# Minibinder mutations against an archaeal tRNA methyltransferase

A phenylalanine sits on a helix of the target, its aromatic ring flanked by lysines, an aspartate and an arginine. The target is the archaeal tRNA (pseudouridine(54)-N(1))-methyltransferase, and the binder is a helical minibinder of 81 residues.

Target sequence: MEKADGRIMREFVLYSRKGRTDGDFKTLKEAGRLDTVYQCILTSIFKSHAHRPGVVFHAVLGGPPRPPLRIRIDGDTLRDVRVDERSWEAILRSVLRGKAHPGISVDVMSIQGLVKRKHADGYKIYVLEEKGEDISECDLSGDILVVLGDHIGLPKKDEKFLLRFGRKMSLGRETYLAASCIDIVNYVIDRSVEH

Starting binder: NEDLEYMIDLSKKYFRGEIQSAELVHAFIEGMEGYEDDDNEFFGLLFDSEDKDKIYEAIVKILSKKMGVSEEKIRELLEEN

Co-folded model of the target and the binder:
Amino acid sequence: MEKADGRIMREFVLYSRKGRTDGDFKTLKEAGRLDTVYQCILTSIFKSHAHRPGVVFHAVLGGPPRPPLRIRIDGDTLRDVRVDERSWEAILRSVLRGKAHPGISVDVMSIQGLVKRKHADGYKIYVLEEKGEDISECDLSGDILVVLGDHIGLPKKDEKFLLRFGRKMSLGRETYLAASCIDIVNYVIDRSVEH
Amino acid sequence: NEDLEYMIDLSKKYFRGEIQSAELVHAFIEGMEGYEDDDNEFFGLLFDSEDKDKIYEAIVKILSKKMGVSEEKIRELLEEN
Repeated sequence: MEKADGRIMREFVLYSRKGRTDGDFKTLKEAGRLDTVYQCILTSIFKSHAHRPGVVFHAVLGGPPRPPLRIRIDGDTLRDVRVDERSWEAILRSVLRGKAHPGISVDVMSIQGLVKRKHADGYKIYVLEEKGEDISECDLSGDILVVLGDHIGLPKKDEKFLLRFGRKMSLGRETYLAASCIDIVNYVIDRSVEH
Repeated sequence: NEDLEYMIDLSKKYFRGEIQSAELVHAFIEGMEGYEDDDNEFFGLLFDSEDKDKIYEAIVKILSKKMGVSEEKIRELLEEN
């Protein structure tokens, strides 16, 4: 099957191990750290004046009551949003309660299922890991999916499964927040396209 | 034990079409100790296979291995109404 419109896709998935799978929470931070999800949305989808074309952000949520759940945010179709945390708290609560929002979908999906499907679709899978191949040596052309863990980290058993379909990629010796990792990856890819 | 009963119930729901494979995979991965290369074959069967007999046998083997209960007992539990 050919790709829909031939667009090169840049996708990120945050494995939010404790992220709640319903909208019954007071704050994003108390919802199993959905504030991290919000921060990654900002760095993956938004640029100073627009949404990034060809970018999709996924949050795979492993928290109660009914994991797993995947929130998919498509930068090309996303509308009716602002960039502040309070507005995104309302949006995330709303979609986790089953309400529709343009450019956002929610479905039952595991991190294993997502990565396996993207690999089958021809995506190169990179799992961010300090001891991986340096990003400057990675082939970031074509469709890619970059996998990130949250503050708890990507569990070793999940990492082992994912590495059957992908490989480790390093952003250097420093440890960065998940959202910062996305910024770095975006910067590296943006520069290679512009040359 | 309660973990086994939960996993049996989820497996039955999967075969009845009441839950999707991703829910079962998540439960197996997060709810069970140890993760081996054989487990990767099991999860591949759940995502790619339409052969429910093969999936059934994989579930029996993994539950027996992880829970320390005979395959015969697992089959009994899965086939109970």

All structures and mutation effects here come from computation, and none is measured at the bench. Each candidate mutates the working design, the best binder so far, and is compared with it. The starting binder fills that role first and has no reliable placement on the target.

## Glutamate 23 to aspartate and valine 25 to methionine

Mutating glutamate 23 to aspartate and valine 25 to methionine, both in the binder's second helix, is expected to reduce affinity. One side chain shortens and the other lengthens, but neither design docks reliably enough for contacts to explain the loss.

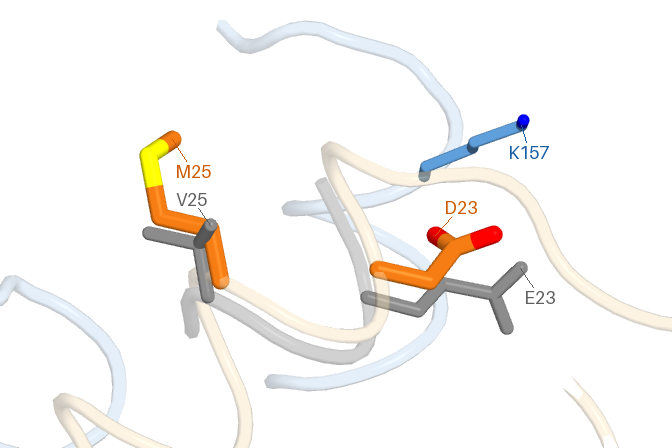
Glutamate 23 to aspartate and valine 25 to methionine near target Lys157, with the old binder overlaid on the new pose, old side chains in gray, new ones in orange and target residues in blue. These views use one predicted model apiece and draw its polar contacts as dashes; only those that persist from model to model count as bonds in the text.

## Histidine 26 to isoleucine

Predicted binding is weaker with histidine 26 to isoleucine. A branched hydrocarbon replaces a polar ring on the second helix, and the binder's position stays uncertain.

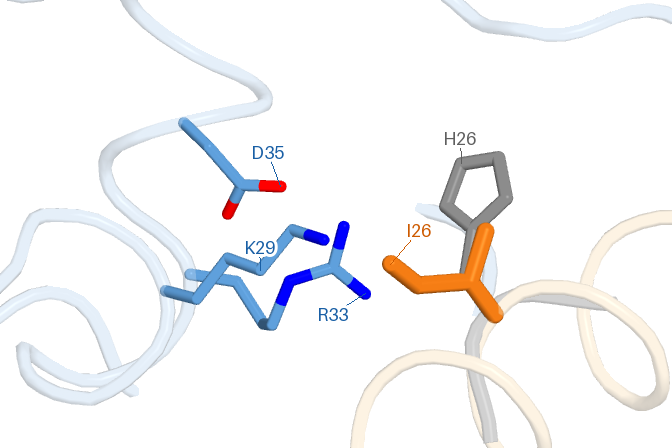
Histidine 26 to isoleucine with target Lys29, Arg33 and Asp35, the old binder overlaid on the new pose.

## Histidine 26 to isoleucine and phenylalanine 47 to leucine

Pairing histidine 26 to isoleucine with phenylalanine 47 to leucine lowers predicted affinity. The second and third helices each lose a ring. The isoleucine is already unfavorable alone, and without a dependable complex the leucine's role is unclear.

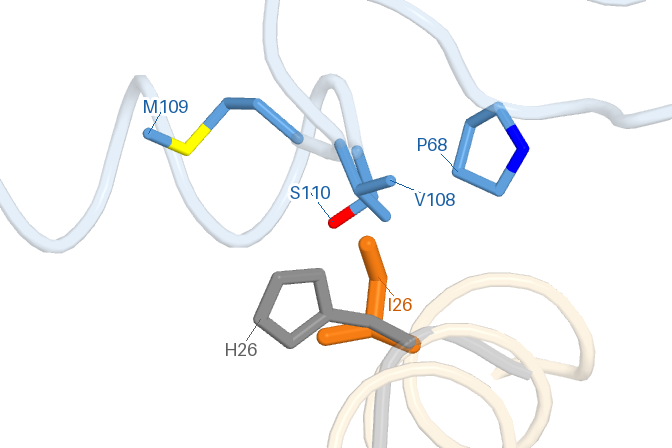
Histidine 26 to isoleucine with target Pro68, Val108, Met109 and Ser110, the old binder overlaid on the new pose.

## Glutamate 23 to aspartate

On its own, glutamate 23 to aspartate weakens predicted binding. It keeps the negative charge on a side chain one carbon shorter, but no trustworthy contacts show whether reach matters.

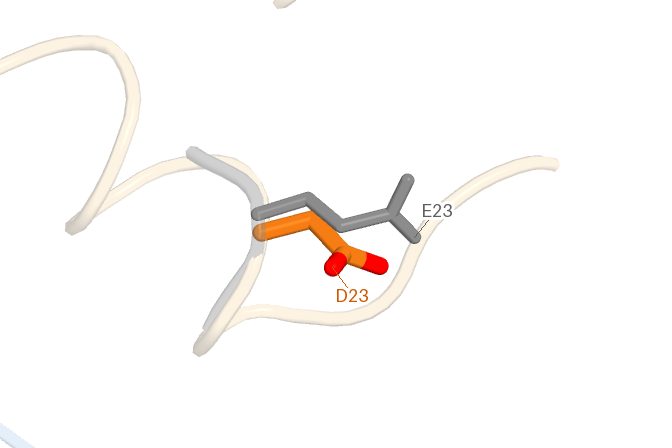
Glutamate 23 to aspartate, the old binder overlaid on the new pose, with no target residue close enough to draw.

## Glutamate 23 to tryptophan

Glutamate 23 to tryptophan is also expected to reduce affinity. A large, neutral ring system fails to settle the binder on the target, as does the smaller acid.

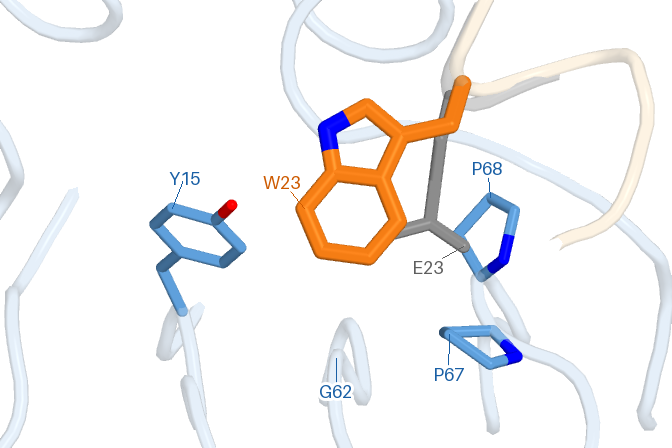
Glutamate 23 to tryptophan with target Tyr15, Gly62, Pro67 and Pro68, the old binder overlaid on the new pose.

## Aspartate 48 to glycine

With aspartate 48 to glycine, predicted affinity is lower. The third helix loses a charge and gains backbone flexibility. Either could be costly, though the docking is too uncertain to say.

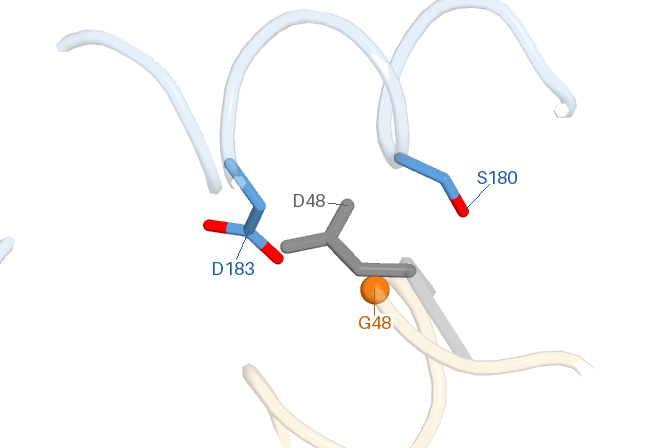
Aspartate 48 to glycine with target Ser180 and Asp183, the old binder overlaid on the new pose.

## Histidine 26 to tryptophan

Histidine 26 to tryptophan gives weaker predicted binding. The side chain grows while remaining aromatic and able to donate a hydrogen bond, yet no well-defined interface emerges.

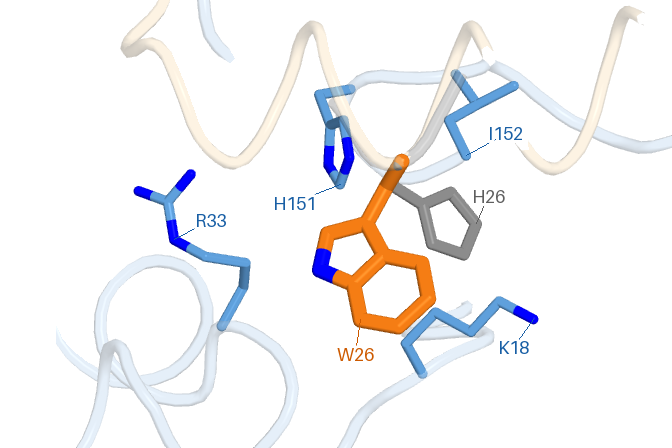
Histidine 26 to tryptophan with target Lys18, Arg33, His151 and Ile152, the old binder overlaid on the new pose.

## Methionine 32 to aspartate and tyrosine 35 to glutamate

Predicted affinity is about the same with methionine 32 to aspartate and tyrosine 35 to glutamate. The loop after the second helix becomes more acidic, the placement remains unresolved, and the pair is not kept.

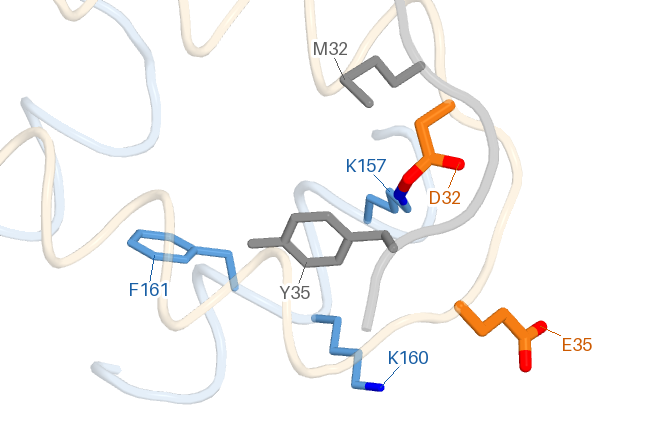
Methionine 32 to aspartate and tyrosine 35 to glutamate with target Lys157, Lys160 and Phe161.

## Asparagine 40 to glutamate and phenylalanine 47 to tyrosine

Asparagine 40 to glutamate with phenylalanine 47 to tyrosine leaves predicted binding essentially unchanged. An added charge and hydroxyl on the third helix bring no reliable docking, and neither is carried forward.

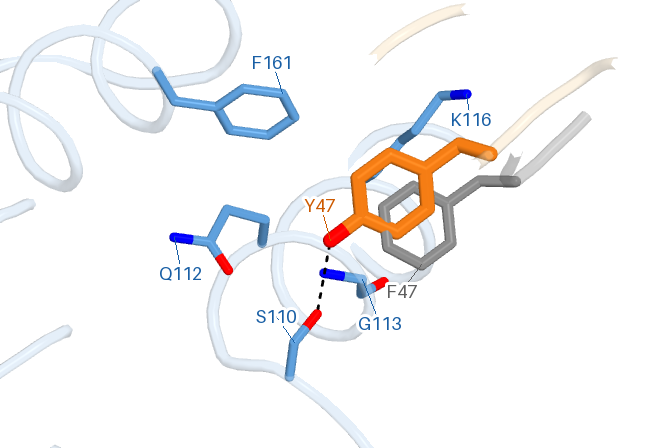
Phenylalanine 47 to tyrosine with target Ser110, Gln112, Gly113, Lys116 and Phe161.

## Glutamate 36 to glutamine

Mutating glutamate 36 to glutamine lowers predicted affinity. This loop residue keeps its size and loses its charge, which suggests the charge is useful, although no partner can be assigned in either model.

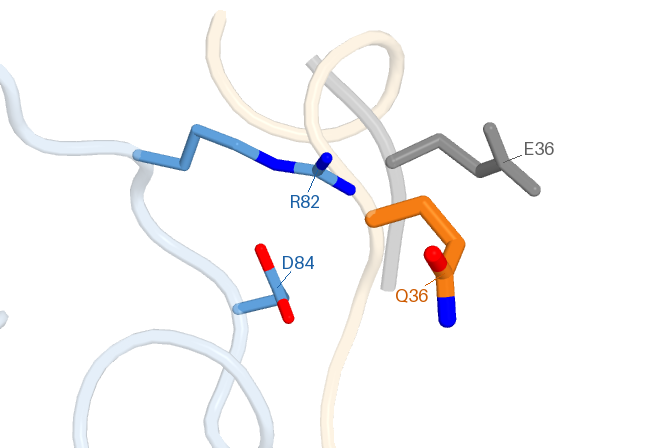
Glutamate 36 to glutamine with target Arg82 and Asp84, the old binder overlaid on the new pose.

## Isoleucine 29 to valine

Isoleucine 29 to valine is expected to reduce affinity. It trims a carbon from a hydrophobic side chain on the second helix, with no dependable contacts before or after. The starting binder remains the working design.

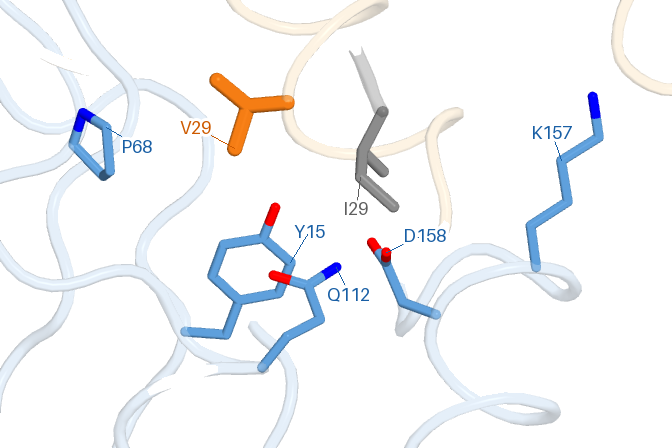
Isoleucine 29 to valine with target Tyr15, Pro68, Gln112, Lys157 and Asp158.

## Isoleucine 29 to phenylalanine

With isoleucine 29 to phenylalanine, predicted binding is far stronger. The binder now takes a definite position. Its Phe29 rests against target Gln112, Lys157, Asp158 and Phe161 and forms a backbone hydrogen bond to Lys157. The broad ring probably fills space that isoleucine and valine cannot, meeting both the target's aromatic ring and the hydrocarbon portions of its polar neighbors. This candidate becomes the working design.

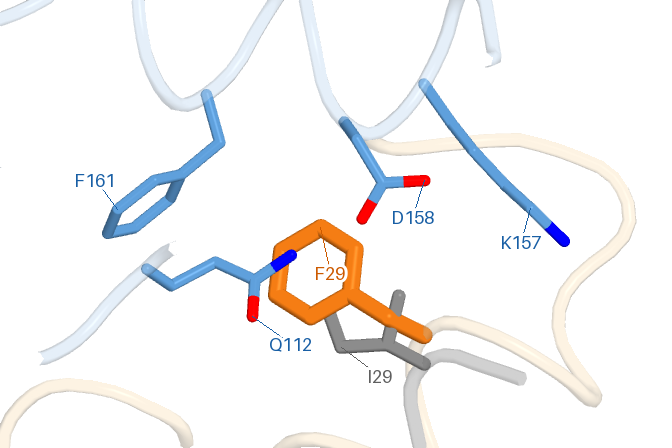
Isoleucine 29 to phenylalanine with target Gln112, Lys157, Asp158 and Phe161.

## Leucine 10 to glutamate and phenylalanine 47 to leucine

Together, leucine 10 to glutamate and phenylalanine 47 to leucine are expected to enhance affinity. Position 10, in the first helix, makes no persistent target contact in either form. Binder Phe47 lies against target Gln112, Gly113, Lys116 and Phe161, whereas Leu47 keeps only Phe161. Binder Asn40 also loses its hydrogen bond to target Arg164.

These losses do not explain the gain. Leucine may fit more comfortably, or glutamate may help the binder indirectly, but their effects cannot be separated. Both enter the working design.

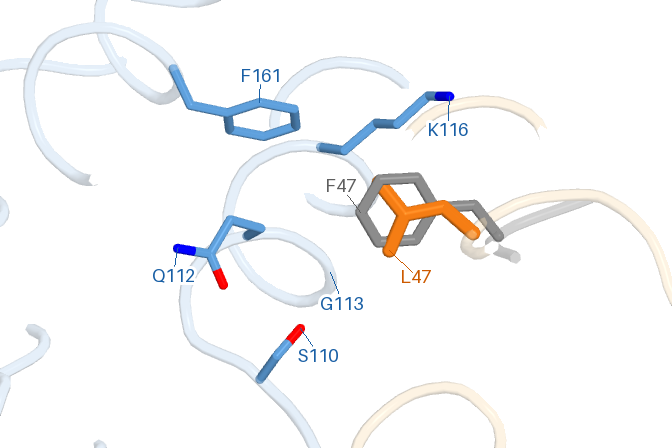
Phenylalanine 47 to leucine with target Ser110, Gln112, Gly113, Lys116 and Phe161.

## Phenylalanine 29 to isoleucine

Returning phenylalanine 29 to isoleucine makes predicted affinity far lower. Without the ring against target Gln112, Lys157, Asp158 and Phe161, the binder loses its defined placement, even with Glu10 and Leu47 present. This supports Phe29 as an anchor, and it stays.

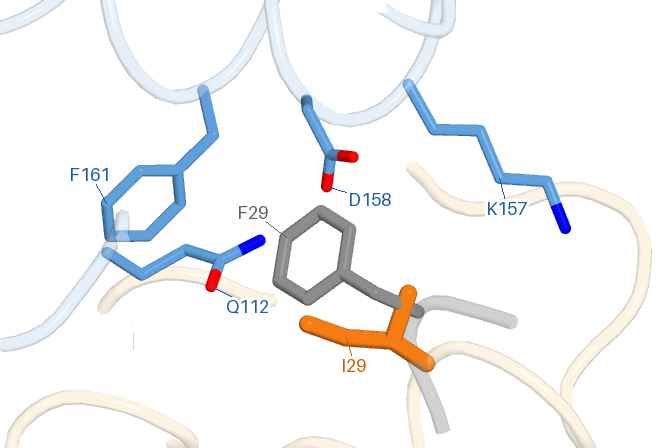
Phenylalanine 29 to isoleucine with target Gln112, Lys157, Asp158 and Phe161.

## Histidine 26 to leucine

Histidine 26 to leucine greatly weakens predicted binding. Binder His26 sits against Pro67 and Pro68 in a target loop, while the leucine candidate has no reliable docking. A compact, flat ring may suit these prolines, which would also fit the losses with isoleucine and the larger tryptophan in the starting binder. Histidine is retained.

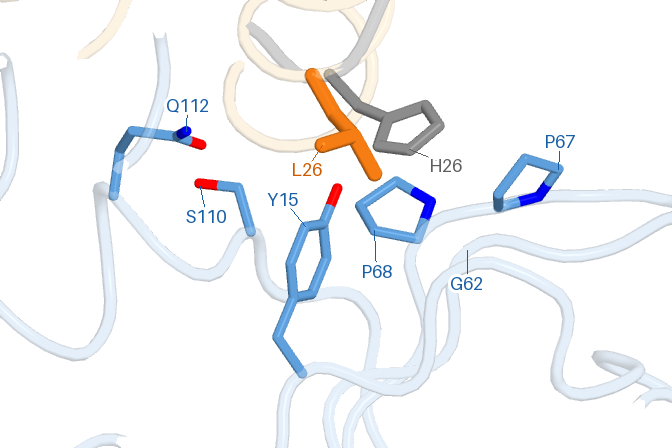
Histidine 26 to leucine with target Tyr15, Gly62, Pro67, Pro68, Ser110 and Gln112, the candidate overlaid on the earlier design's pose.

## Phenylalanine 29 to tyrosine

Predicted affinity falls sharply with phenylalanine 29 to tyrosine. The ring keeps the same target neighbors and the backbone hydrogen bond to Lys157 survives, but contacts shift elsewhere. Binder Val25 leaves target Ser110, binder Leu47 reaches target Gln112, and the salt bridge to target Lys160 passes from binder Glu36 to Asp37.

These shifts hardly account for so large a loss. The added hydroxyl may be costly to bury, or may nudge the binder out of its best fit. The working design keeps phenylalanine.

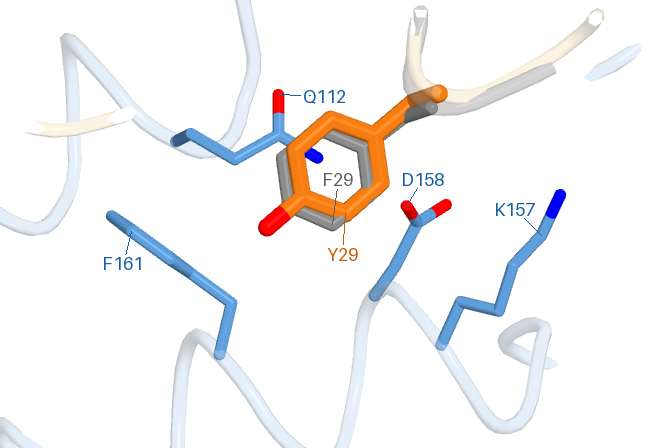
Phenylalanine 29 to tyrosine with target Gln112, Lys157, Asp158 and Phe161.

## Glycine 44 to aspartate

Glycine 44 to aspartate strengthens predicted binding. The glycine, in the third helix, only grazes target Lys116, whereas aspartate forms salt bridges with target Lys116 and Arg164. Matching these positive charges is the likely benefit, and replacing glycine may also steady the helix. The mutation joins the working design.

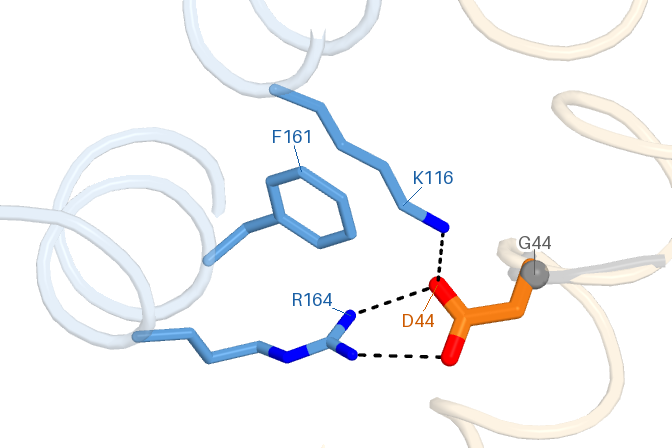
Glycine 44 to aspartate with target Lys116, Phe161 and Arg164.

## Leucine 47 to tyrosine

Leucine 47 to tyrosine is expected to reduce affinity. Tyrosine gives up leucine's contact with target Phe161, lies against target Gly113 and Lys116, and hydrogen bonds to target Ser110 and the Gly113 backbone. Binder Val25 again loses target Ser110. In this docked arrangement, the new polar bonds apparently do not repay the lost packing, so leucine stays.

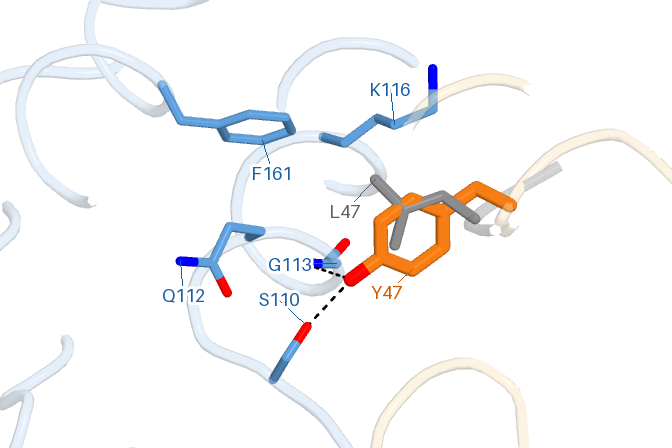
Leucine 47 to tyrosine with target Ser110, Gln112, Gly113, Lys116 and Phe161.

## The resulting design and its interface

The best design of the series carries leucine 10 to glutamate, isoleucine 29 to phenylalanine, glycine 44 to aspartate and phenylalanine 47 to leucine. Its predicted affinity is far higher than the starting binder's, and its interface is modelled with confidence.

Final binder: NEDLEYMIDESKKYFRGEIQSAELVHAFFEGMEGYEDDDNEFFDLLLDSEDKDKIYEAIVKILSKKMGVSEEKIRELLEEN

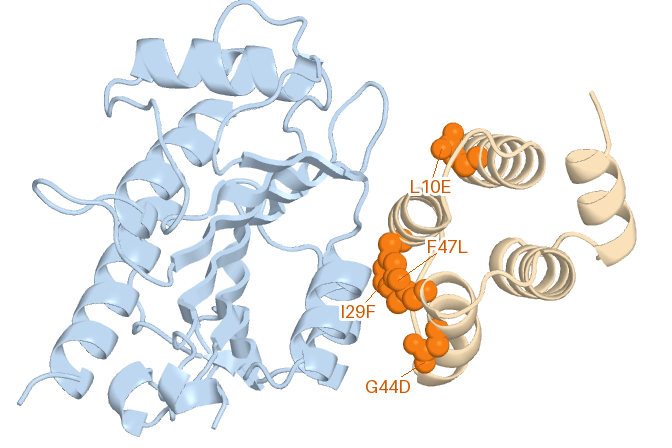
The whole final complex, with the target in pale blue, the binder in pale orange and side chains that differ from the start as orange spheres.

The predictions favor closely fitting rings on the binder's second helix: phenylalanine at 29 beside target Phe161, and histidine at 26 against target Pro67 and Pro68. Binder Gln20, Ala22, Glu23 and Val25 extend this packing over the patch formed by target Pro68, Val108, Met109, Ser110 and Gln112. Binder Tyr35 and Leu47 also meet target Phe161, while binder Met32 and Tyr35 make backbone hydrogen bonds to target Lys157 and Lys160, respectively.

Around this center, the predictions favor acids facing the target's basic residues. Binder Glu36 and Asp37 pair with target Lys160, binder Asp44 with target Lys116 and Arg164, and binder Asp48 with target Lys116. They disfavor glutamine at 36, glycine at 44 or 48, and tyrosine in place of leucine at 47, as well as aspartate or tryptophan at 23 in the starting binder. Above all, they argue against an aliphatic residue at 26, and against either a smaller aliphatic side chain or an added ring hydroxyl at 29.